# Interface changes in a minibinder against a Microbacteriaceae nucleotidyltransferase

The target is a nucleotidyltransferase from Microbacteriaceae.

Target sequence, possibly a single domain: MSISYTAEAVTLWVDDDVPSRMVWNGRRWRVSDMPTPLEDLAWSRVTHPPMIRGWRFQATNELGVSFVFDVIWSVSDREWSLVRVYD

Starting binder sequence: MKRKPTFEELKALQQQAKRELLRELGIPEEEVELESLEEEEYDPSQYDAYGPAFYSGAAYGYLVYKDGTPMPERPFNRAFLRVLDRWEAAQ

Structure prediction before any mutation:
Amino acid sequence: MSISYTAEAVTLWVDDDVPSRMVWNGRRWRVSDMPTPLEDLAWSRVTHPPMIRGWRFQATNELGVSFVFDVIWSVSDREWSLVRVYD
Amino acid sequence: MKRKPTFEELKALQQQAKRELLRELGIPEEEVELESLEEEEYDPSQYDAYGPAFYSGAAYGYLVYKDGTPMPERPFNRAFLRVLDRWEAAQ
């Protein structure tokens, strides 16, 4: 397993408020698990209110490659930003 | 209150953003296509102060080369937001 950190913008499609598809790194990725809000993954959510709108999900591209992605919504940039990839 | 674009207006805004970006990059328009959500996927009731955050204003489309490879997302996102901001200011 490798962890990469990035600040790349991604195109994220959301169906019924849940990520379903993403375009990143020249590929189309289909979400292949049940996405988890990043604020639900915080080990200490009692330290501050939810300040991050983000998701962790597994997605699979057209070549059958799957990674886990952490994406966040950047209010200031008005974009989804990929912050980590777990391959 | 700013009204939200209709689906037709959204498509026009995306096409304008595509034209402006490709002109800036020196890429002929015929070498790139816009891929976007379908009309049934567009819900303007969710286009509010938090709207683009959940439905990705920039993800209302992305550009692809003729071979089907998506272009980097951020340049188009920036062009689309610029065009959208101008449109909203004119309403």

All structures, and the effects attributed to each sequence change, are computed predictions rather than measurements.

## The binder's second helix and nearby loops

The starting binder is the first baseline. Glu73Tyr, in its second helix, decreases predicted affinity. The glutamate lies against target Val10 and Val23, whereas the tyrosine covers target Ala9, Val10 and Thr11. The binder shifts and its Pro52 leaves target Trp73, suggesting that the ring fits only at a cost elsewhere.

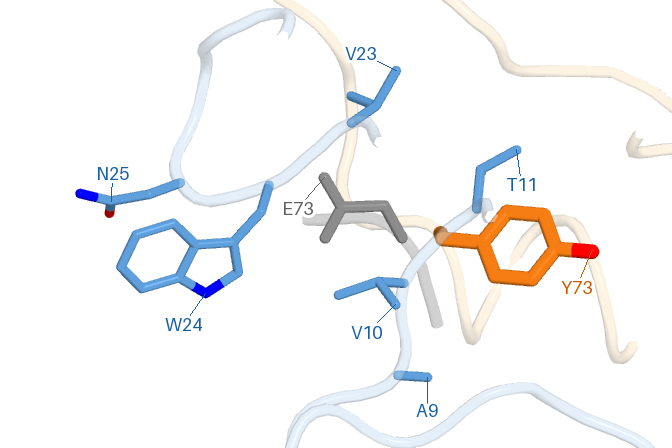
Glu73Tyr beside target Ala9, Val10, Thr11 and Val23, with the old side chain gray, the new one orange and target residues blue. The close-ups each come from a single predicted structure, whose polar contacts are dashed; only those that persist from model to model count as bonds in the text.

With the loop changes Ala53Leu and Phe54Asp and the helix change Leu81Trp, the modelled interface deteriorates. Binder Leu81 rests on target Arg78; the tryptophan also reaches target Trp73 and Asp77 and hydrogen-bonds to the target Arg78 backbone. The new loop residues only graze the target, and the binder again shifts, separating its Pro52 from target Trp73. No single change can be blamed.

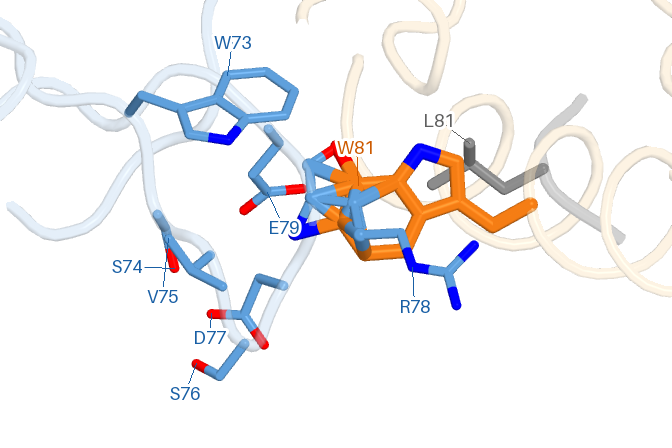
Leu81Trp near target Trp73, Asp77 and Arg78.

Combining Leu37Pro, Pro70Ile and Glu73Pro increases predicted affinity, and all three enter the baseline. In the binder's loops, Pro37 has no stable contact, while Ile70 keeps target Gly26 and Arg28 and trades Val23 for Arg27. Binder Pro73 retains only target Val10. A compact, uncharged ring may suit that nonpolar spot better than glutamate, although its contribution is not isolated. The gain comes despite the loss of a salt bridge and a backbone hydrogen bond to target Arg28.

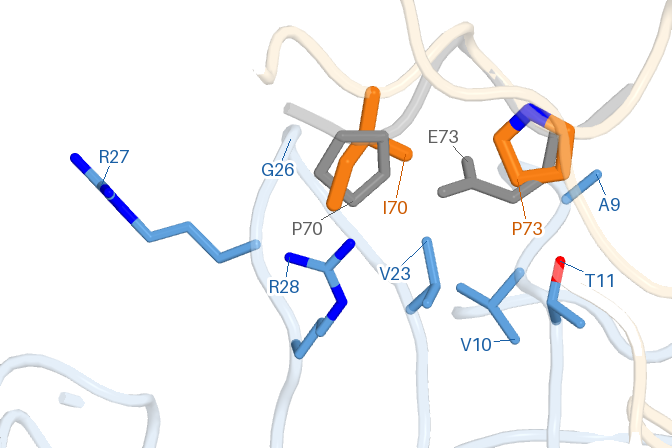
Pro70Ile and Glu73Pro with target Val10, Val23, Gly26, Arg27 and Arg28.

Leu81Ile leaves predicted affinity about the same and is not retained. Both side chains lie against target Arg78, so either aliphatic shape appears adequate at this helix position.

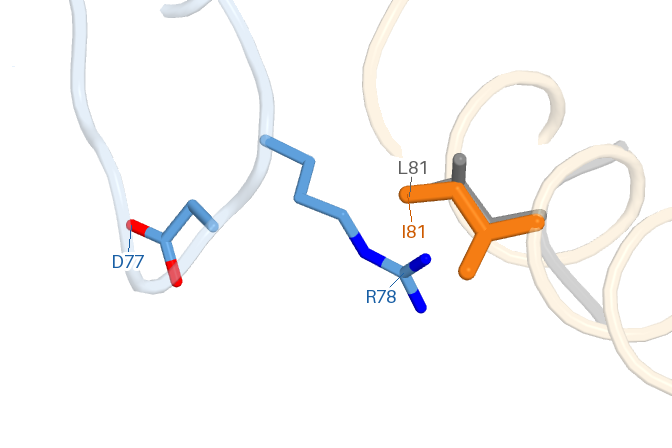
Leu81Ile next to target Asp77 and Arg78.

When Gly51Ser, Pro52Val and Arg74Met are made together, the modelled interface deteriorates sharply. In the baseline, the binder's loop residue Pro52 touches target Arg53, Trp73 and Trp80, and its helix residue Arg74 forms a salt bridge with target Glu79. Methionine cannot supply that charge, and replacing glycine and proline may reshape the loop. These remain inferences, because this design cannot be placed reliably on the target.

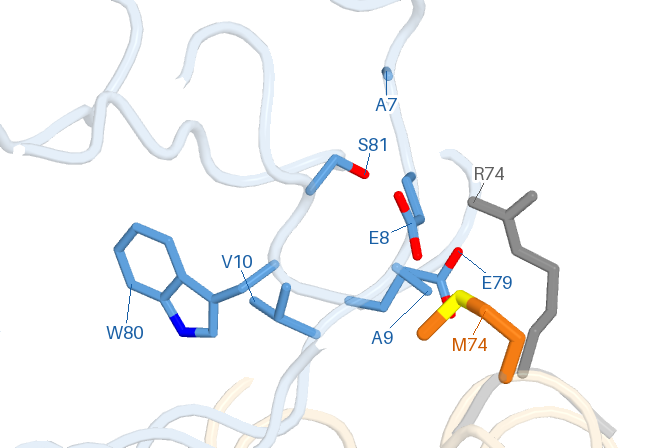
Arg74Met, overlaid on the baseline pose, near target Ala7, Ala9 and Glu79.

## The first helix and the interface margin

Gln15Glu has no appreciable effect on the modelled interface, and the baseline stands. Neither residue makes a lasting target contact from this site in the first helix, which probably explains why the added charge is tolerated.

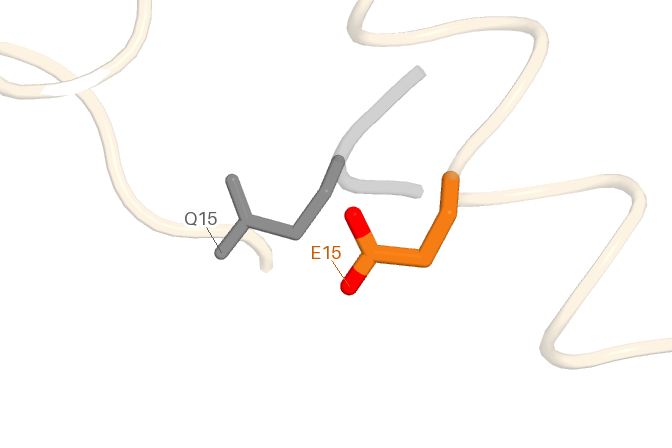
Gln15Glu, with no target residue near enough to be drawn.

Predicted affinity holds steady with Gln46Lys, which is not adopted. The loop glutamine only brushes target Asp16, and the lysine forms no stable contact despite its complementary charge.

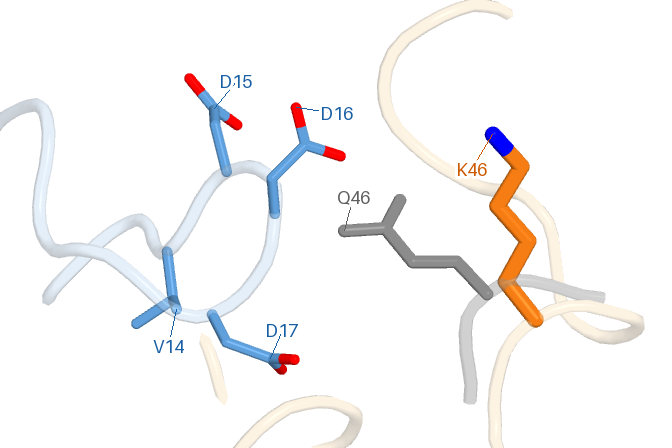
Gln46Lys near target Asp15, Asp16 and Asp17.

## Around target Val10, Trp13 and Trp73

The design carrying Gly57Lys, Tyr62Met and Pro73Tyr shows a large decrease in predicted affinity. Binder Gly57 makes a backbone-to-backbone hydrogen bond from its loop to target Leu12; the lysine instead leans on target Val14. In the binder's second strand, Tyr62 contacts target Trp13, Val23 and Arg28, of which methionine keeps only Val23. Binder Tyr73 again reaches target Thr11, and the pose moves. Any of the three changes could contribute.

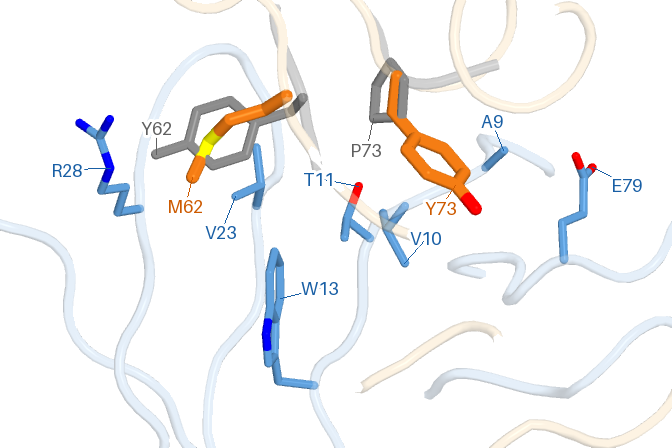
Pro73Tyr and Tyr62Met with target Val10, Thr11, Trp13, Val23 and Arg28.

After Tyr55Trp, predicted affinity is essentially unchanged, and the baseline keeps tyrosine. This loop residue lies against target Trp73 and Arg78 and hydrogen-bonds to the latter, whereas tryptophan has no persistent contact. The contacts do not explain why that loss costs so little.

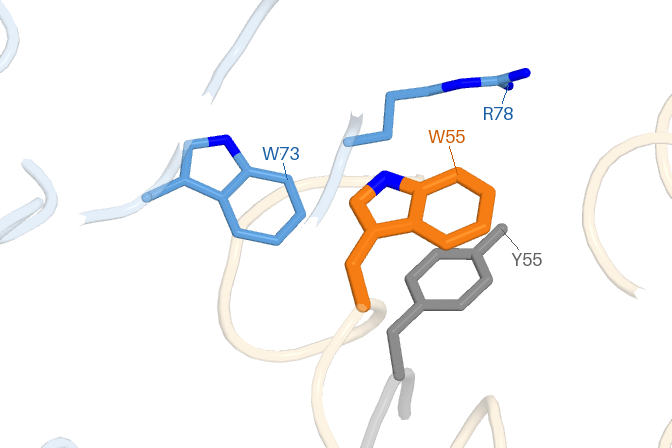
Tyr55Trp beside target Trp73 and Arg78.

Ala53Phe, in the same loop, improves the modelled interface and joins the baseline. The alanine grazes target Asp17, the phenylalanine has no steady partner, and some packing elsewhere disappears, including that of binder Pro52 on target Trp80. Direct contacts do not account for the gain; an effect on loop conformation is one possibility.

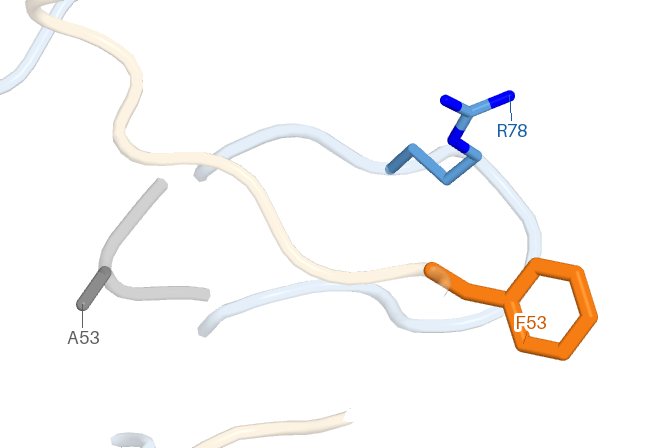
Ala53Phe near target Arg78, with the earlier binder overlaid on the new pose.

Pro73Lys decreases predicted affinity greatly. In this baseline the proline sits on target Ala9 and Val10. Lysine keeps both and adds packing and a hydrogen bond to target Thr11, so extra contacts evidently need not help. Together with the tyrosine designs, this suggests that the small nonpolar patch prefers a compact residue, and proline's rigidity may also matter.

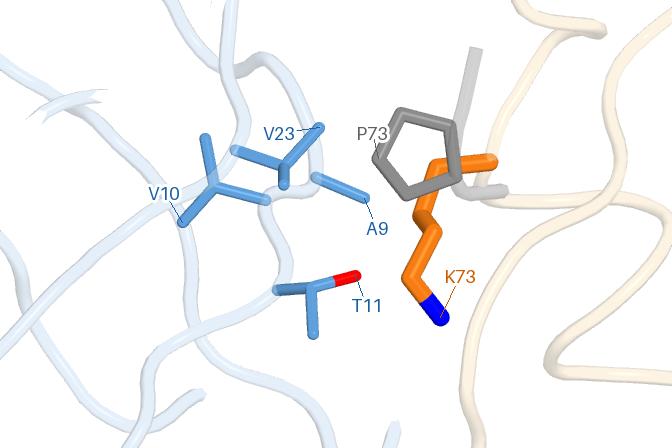
Pro73Lys against target Ala9, Val10 and Thr11.

Together, the loop changes Phe54Pro, Tyr60Ser and Ile70Pro leave predicted affinity level, and none is kept. Binder position 54 still only skims target Trp73. Binder Tyr60 hydrogen-bonds to the target Arg78 backbone, while serine bonds to target Leu12 and Trp13 instead. Proline at binder position 70 keeps the isoleucine's partners and adds target Val23. Polar links to target Arg21 and Glu79 vanish as a salt bridge to target Arg28 appears, so gains and losses may cancel.

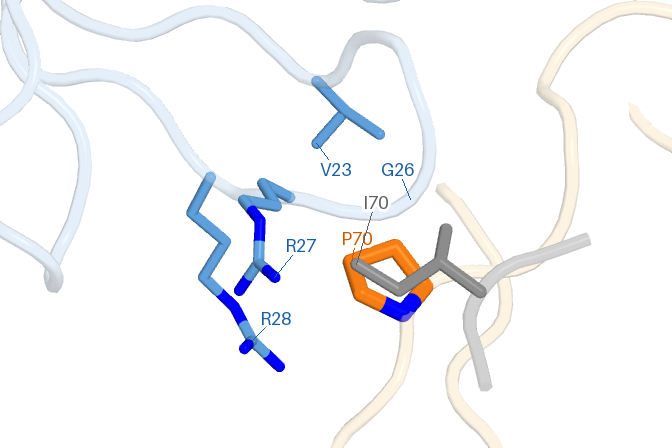
Ile70Pro with target Val23, Gly26, Arg27 and Arg28.

## The binder strands and loops near target Trp13

Predicted affinity increases with the loop change Ser36Met, which is carried into the baseline. Serine has no stable contact, and methionine only just reaches target Trp13. Elsewhere, binder Pro37 now rests on that tryptophan, and the backbones of binder Tyr55 and Tyr60 hydrogen-bond to target Trp80 and Trp13, respectively. The benefit may therefore be indirect, arising from better seating of the loops.

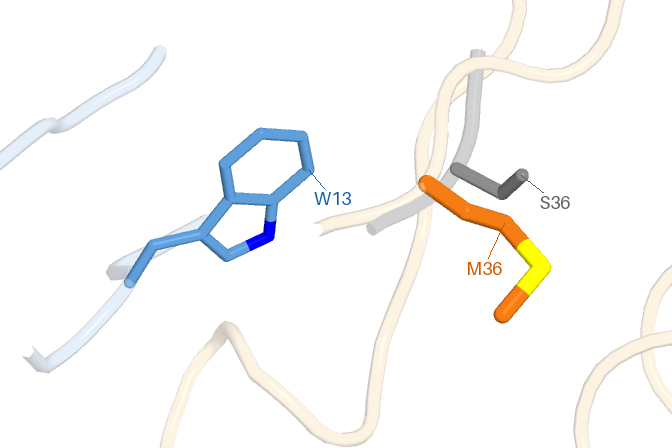
Ser36Met beside target Trp13.

Glu35Met, Glu41His and Tyr62Arg together cause the modelled interface to deteriorate severely. No dependable pose emerges, so only the old contacts can be read. Binder Glu35, in the first strand, is marginally involved, but binder Glu41 forms a salt bridge with target Arg21. Binder Tyr62 covers target Thr11, Trp13 and Val23 and hydrogen-bonds to target Arg28. Removing two acids and replacing that ring with a cation plausibly suits this aromatic, arginine-bearing surface poorly.

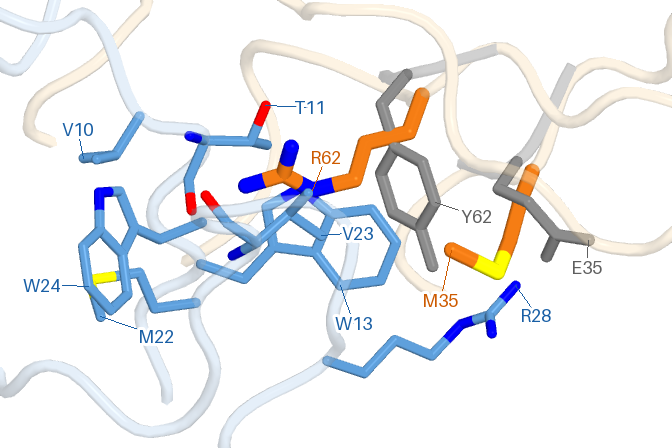
Tyr62Arg and Glu35Met with target Thr11, Trp13, Val23 and Arg28.

A design with Tyr60Ile, Arg74Ser and Leu84Phe roughly matches the baseline in predicted affinity and does not replace it. Binder Ile60 preserves the backbone hydrogen bond to target Trp13 but loses the tyrosine's other contacts. In the binder's second helix, Ser74 gives up the salt bridge to target Glu79, and Phe84 loses a faint contact with target Arg78. New polar links to target Arg28 and Asp17 may compensate, but neither binder Tyr60 nor binder Arg74 appears indispensable.

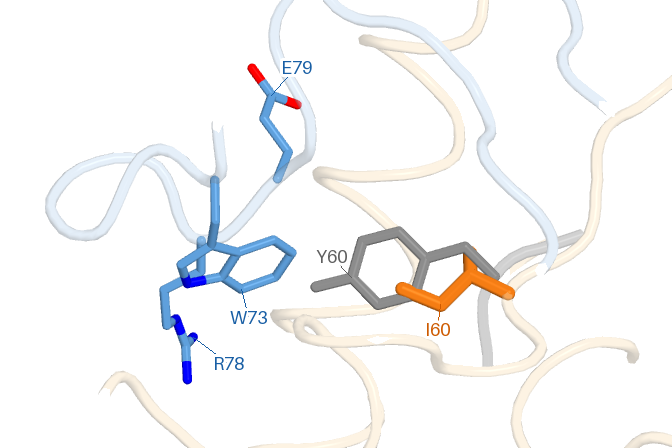
Tyr60Ile near target Trp73, Arg78 and Glu79.

The modelled interface deteriorates with Pro37Ile. Both residues lie on target Trp13, but the binder shifts, and the backbone hydrogen bonds gained with Ser36Met disappear. Because the local contact survives, proline's advantage may come from constraining the loop.

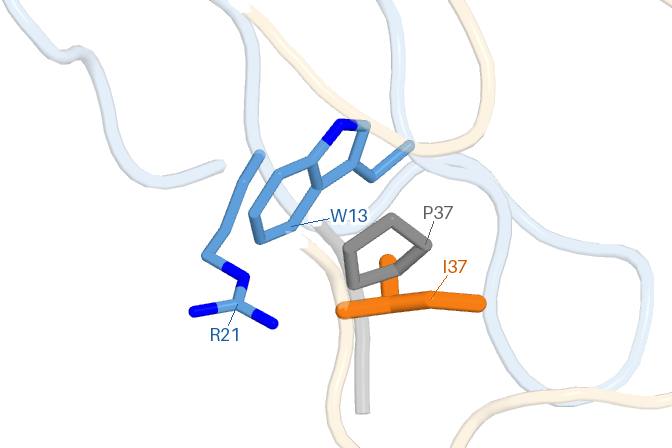
Pro37Ile beside target Trp13 and Arg21.

## The binder loop near target Trp73 and Trp80

Introducing Tyr55Arg, Arg74Gln and Asn77Arg produces a steep decrease in predicted affinity. In the baseline, binder Tyr55 contacts target Trp73 and Trp80, while binder Arg74 and Asn77 both engage target Glu79 from the second helix. The new design's placement is too uncertain to assign contacts. Since binder positions 55 and 74 tolerate other changes, the cause may be these particular residues, Asn77Arg, or the combination.

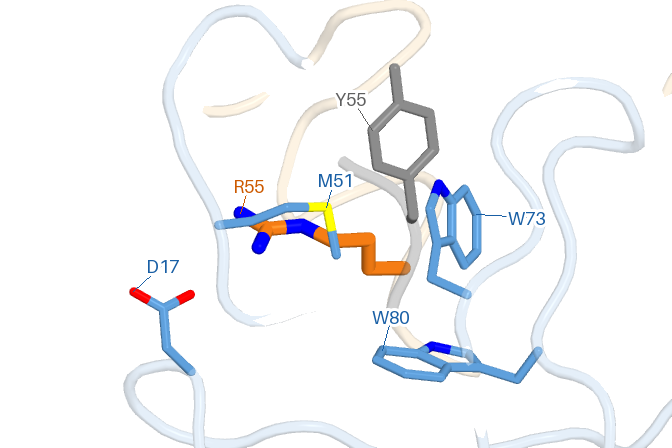
Tyr55Arg with target Asp17, Met51, Trp73 and Trp80.

Phe53Met makes little difference to predicted affinity, so phenylalanine stays. Neither residue holds a target contact, although the backbone hydrogen bond from binder Tyr55 to target Trp80 is lost. Whatever favors phenylalanine over alanine here does not seem to require an aromatic ring.

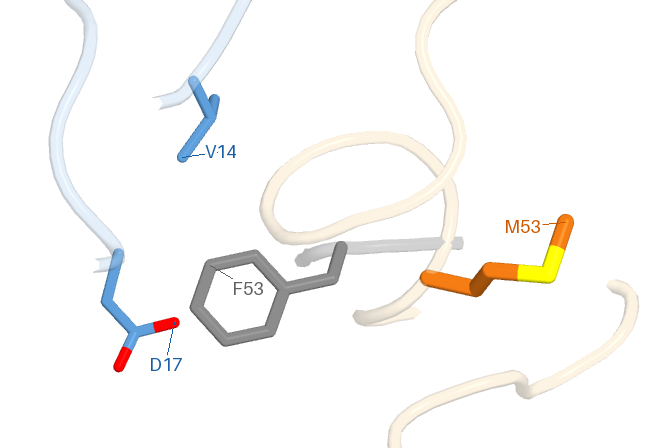
Phe53Met near target Val14 and Asp17.

## The interface as a whole

The best design carries Ser36Met, Leu37Pro, Ala53Phe, Pro70Ile and Glu73Pro. Its predicted affinity is far above that of the starting binder, and its interface is modelled with confidence.

Final binder sequence: MKRKPTFEELKALQQQAKRELLRELGIPEEEVELEMPEEEEYDPSQYDAYGPFFYSGAAYGYLVYKDGTIMPPRPFNRAFLRVLDRWEAAQ

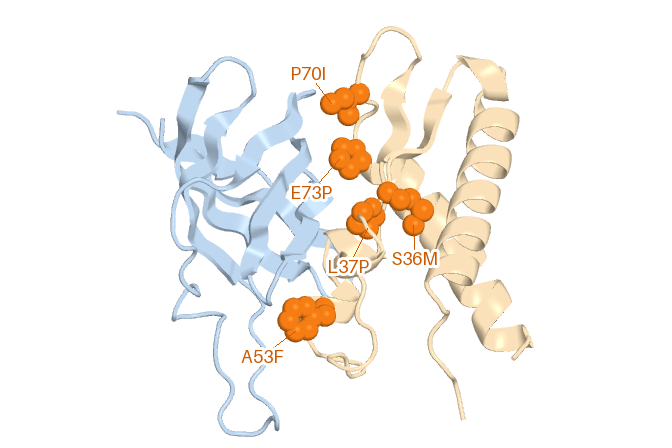
The final complex, with the target pale blue, the binder pale orange and side chains that differ from the start shown as orange spheres.

The predictions favor a binder that covers target Thr11, Trp13 and Val23 with an aromatic residue, here Tyr62, which also hydrogen-bonds to target Arg28. Both designs lacking it fare much worse, although each carries other changes. Nearby, the favored arrangement has proline at binder position 37, methionine at 36, and backbone hydrogen bonds from binder Gly57 and Tyr60 to target Leu12 and Trp13. Binder position 73 does best with a compact proline against target Ala9 and Val10. Isoleucine or proline appears to serve at binder position 70, and phenylalanine or methionine at 53.

Complementary charges surround these contacts: binder Glu41 pairs with target Arg21, binder Asp85 with target Arg78, and binder Arg74 and Arg78 with target Glu79, which also accepts a hydrogen bond from binder Asn77. None of these pairs is tested alone, and binder Arg74 can be replaced in at least one context.

The predictions disfavor lysine or tyrosine at binder position 73 and isoleucine at 37. With less certainty, they argue against replacing binder Tyr62, or changing the loop around binder Pro52 and Tyr55 together with the helix residues facing target Glu79. Added contacts are a poor guide on this target, particularly when a larger side chain gains them while displacing the rest of the binder.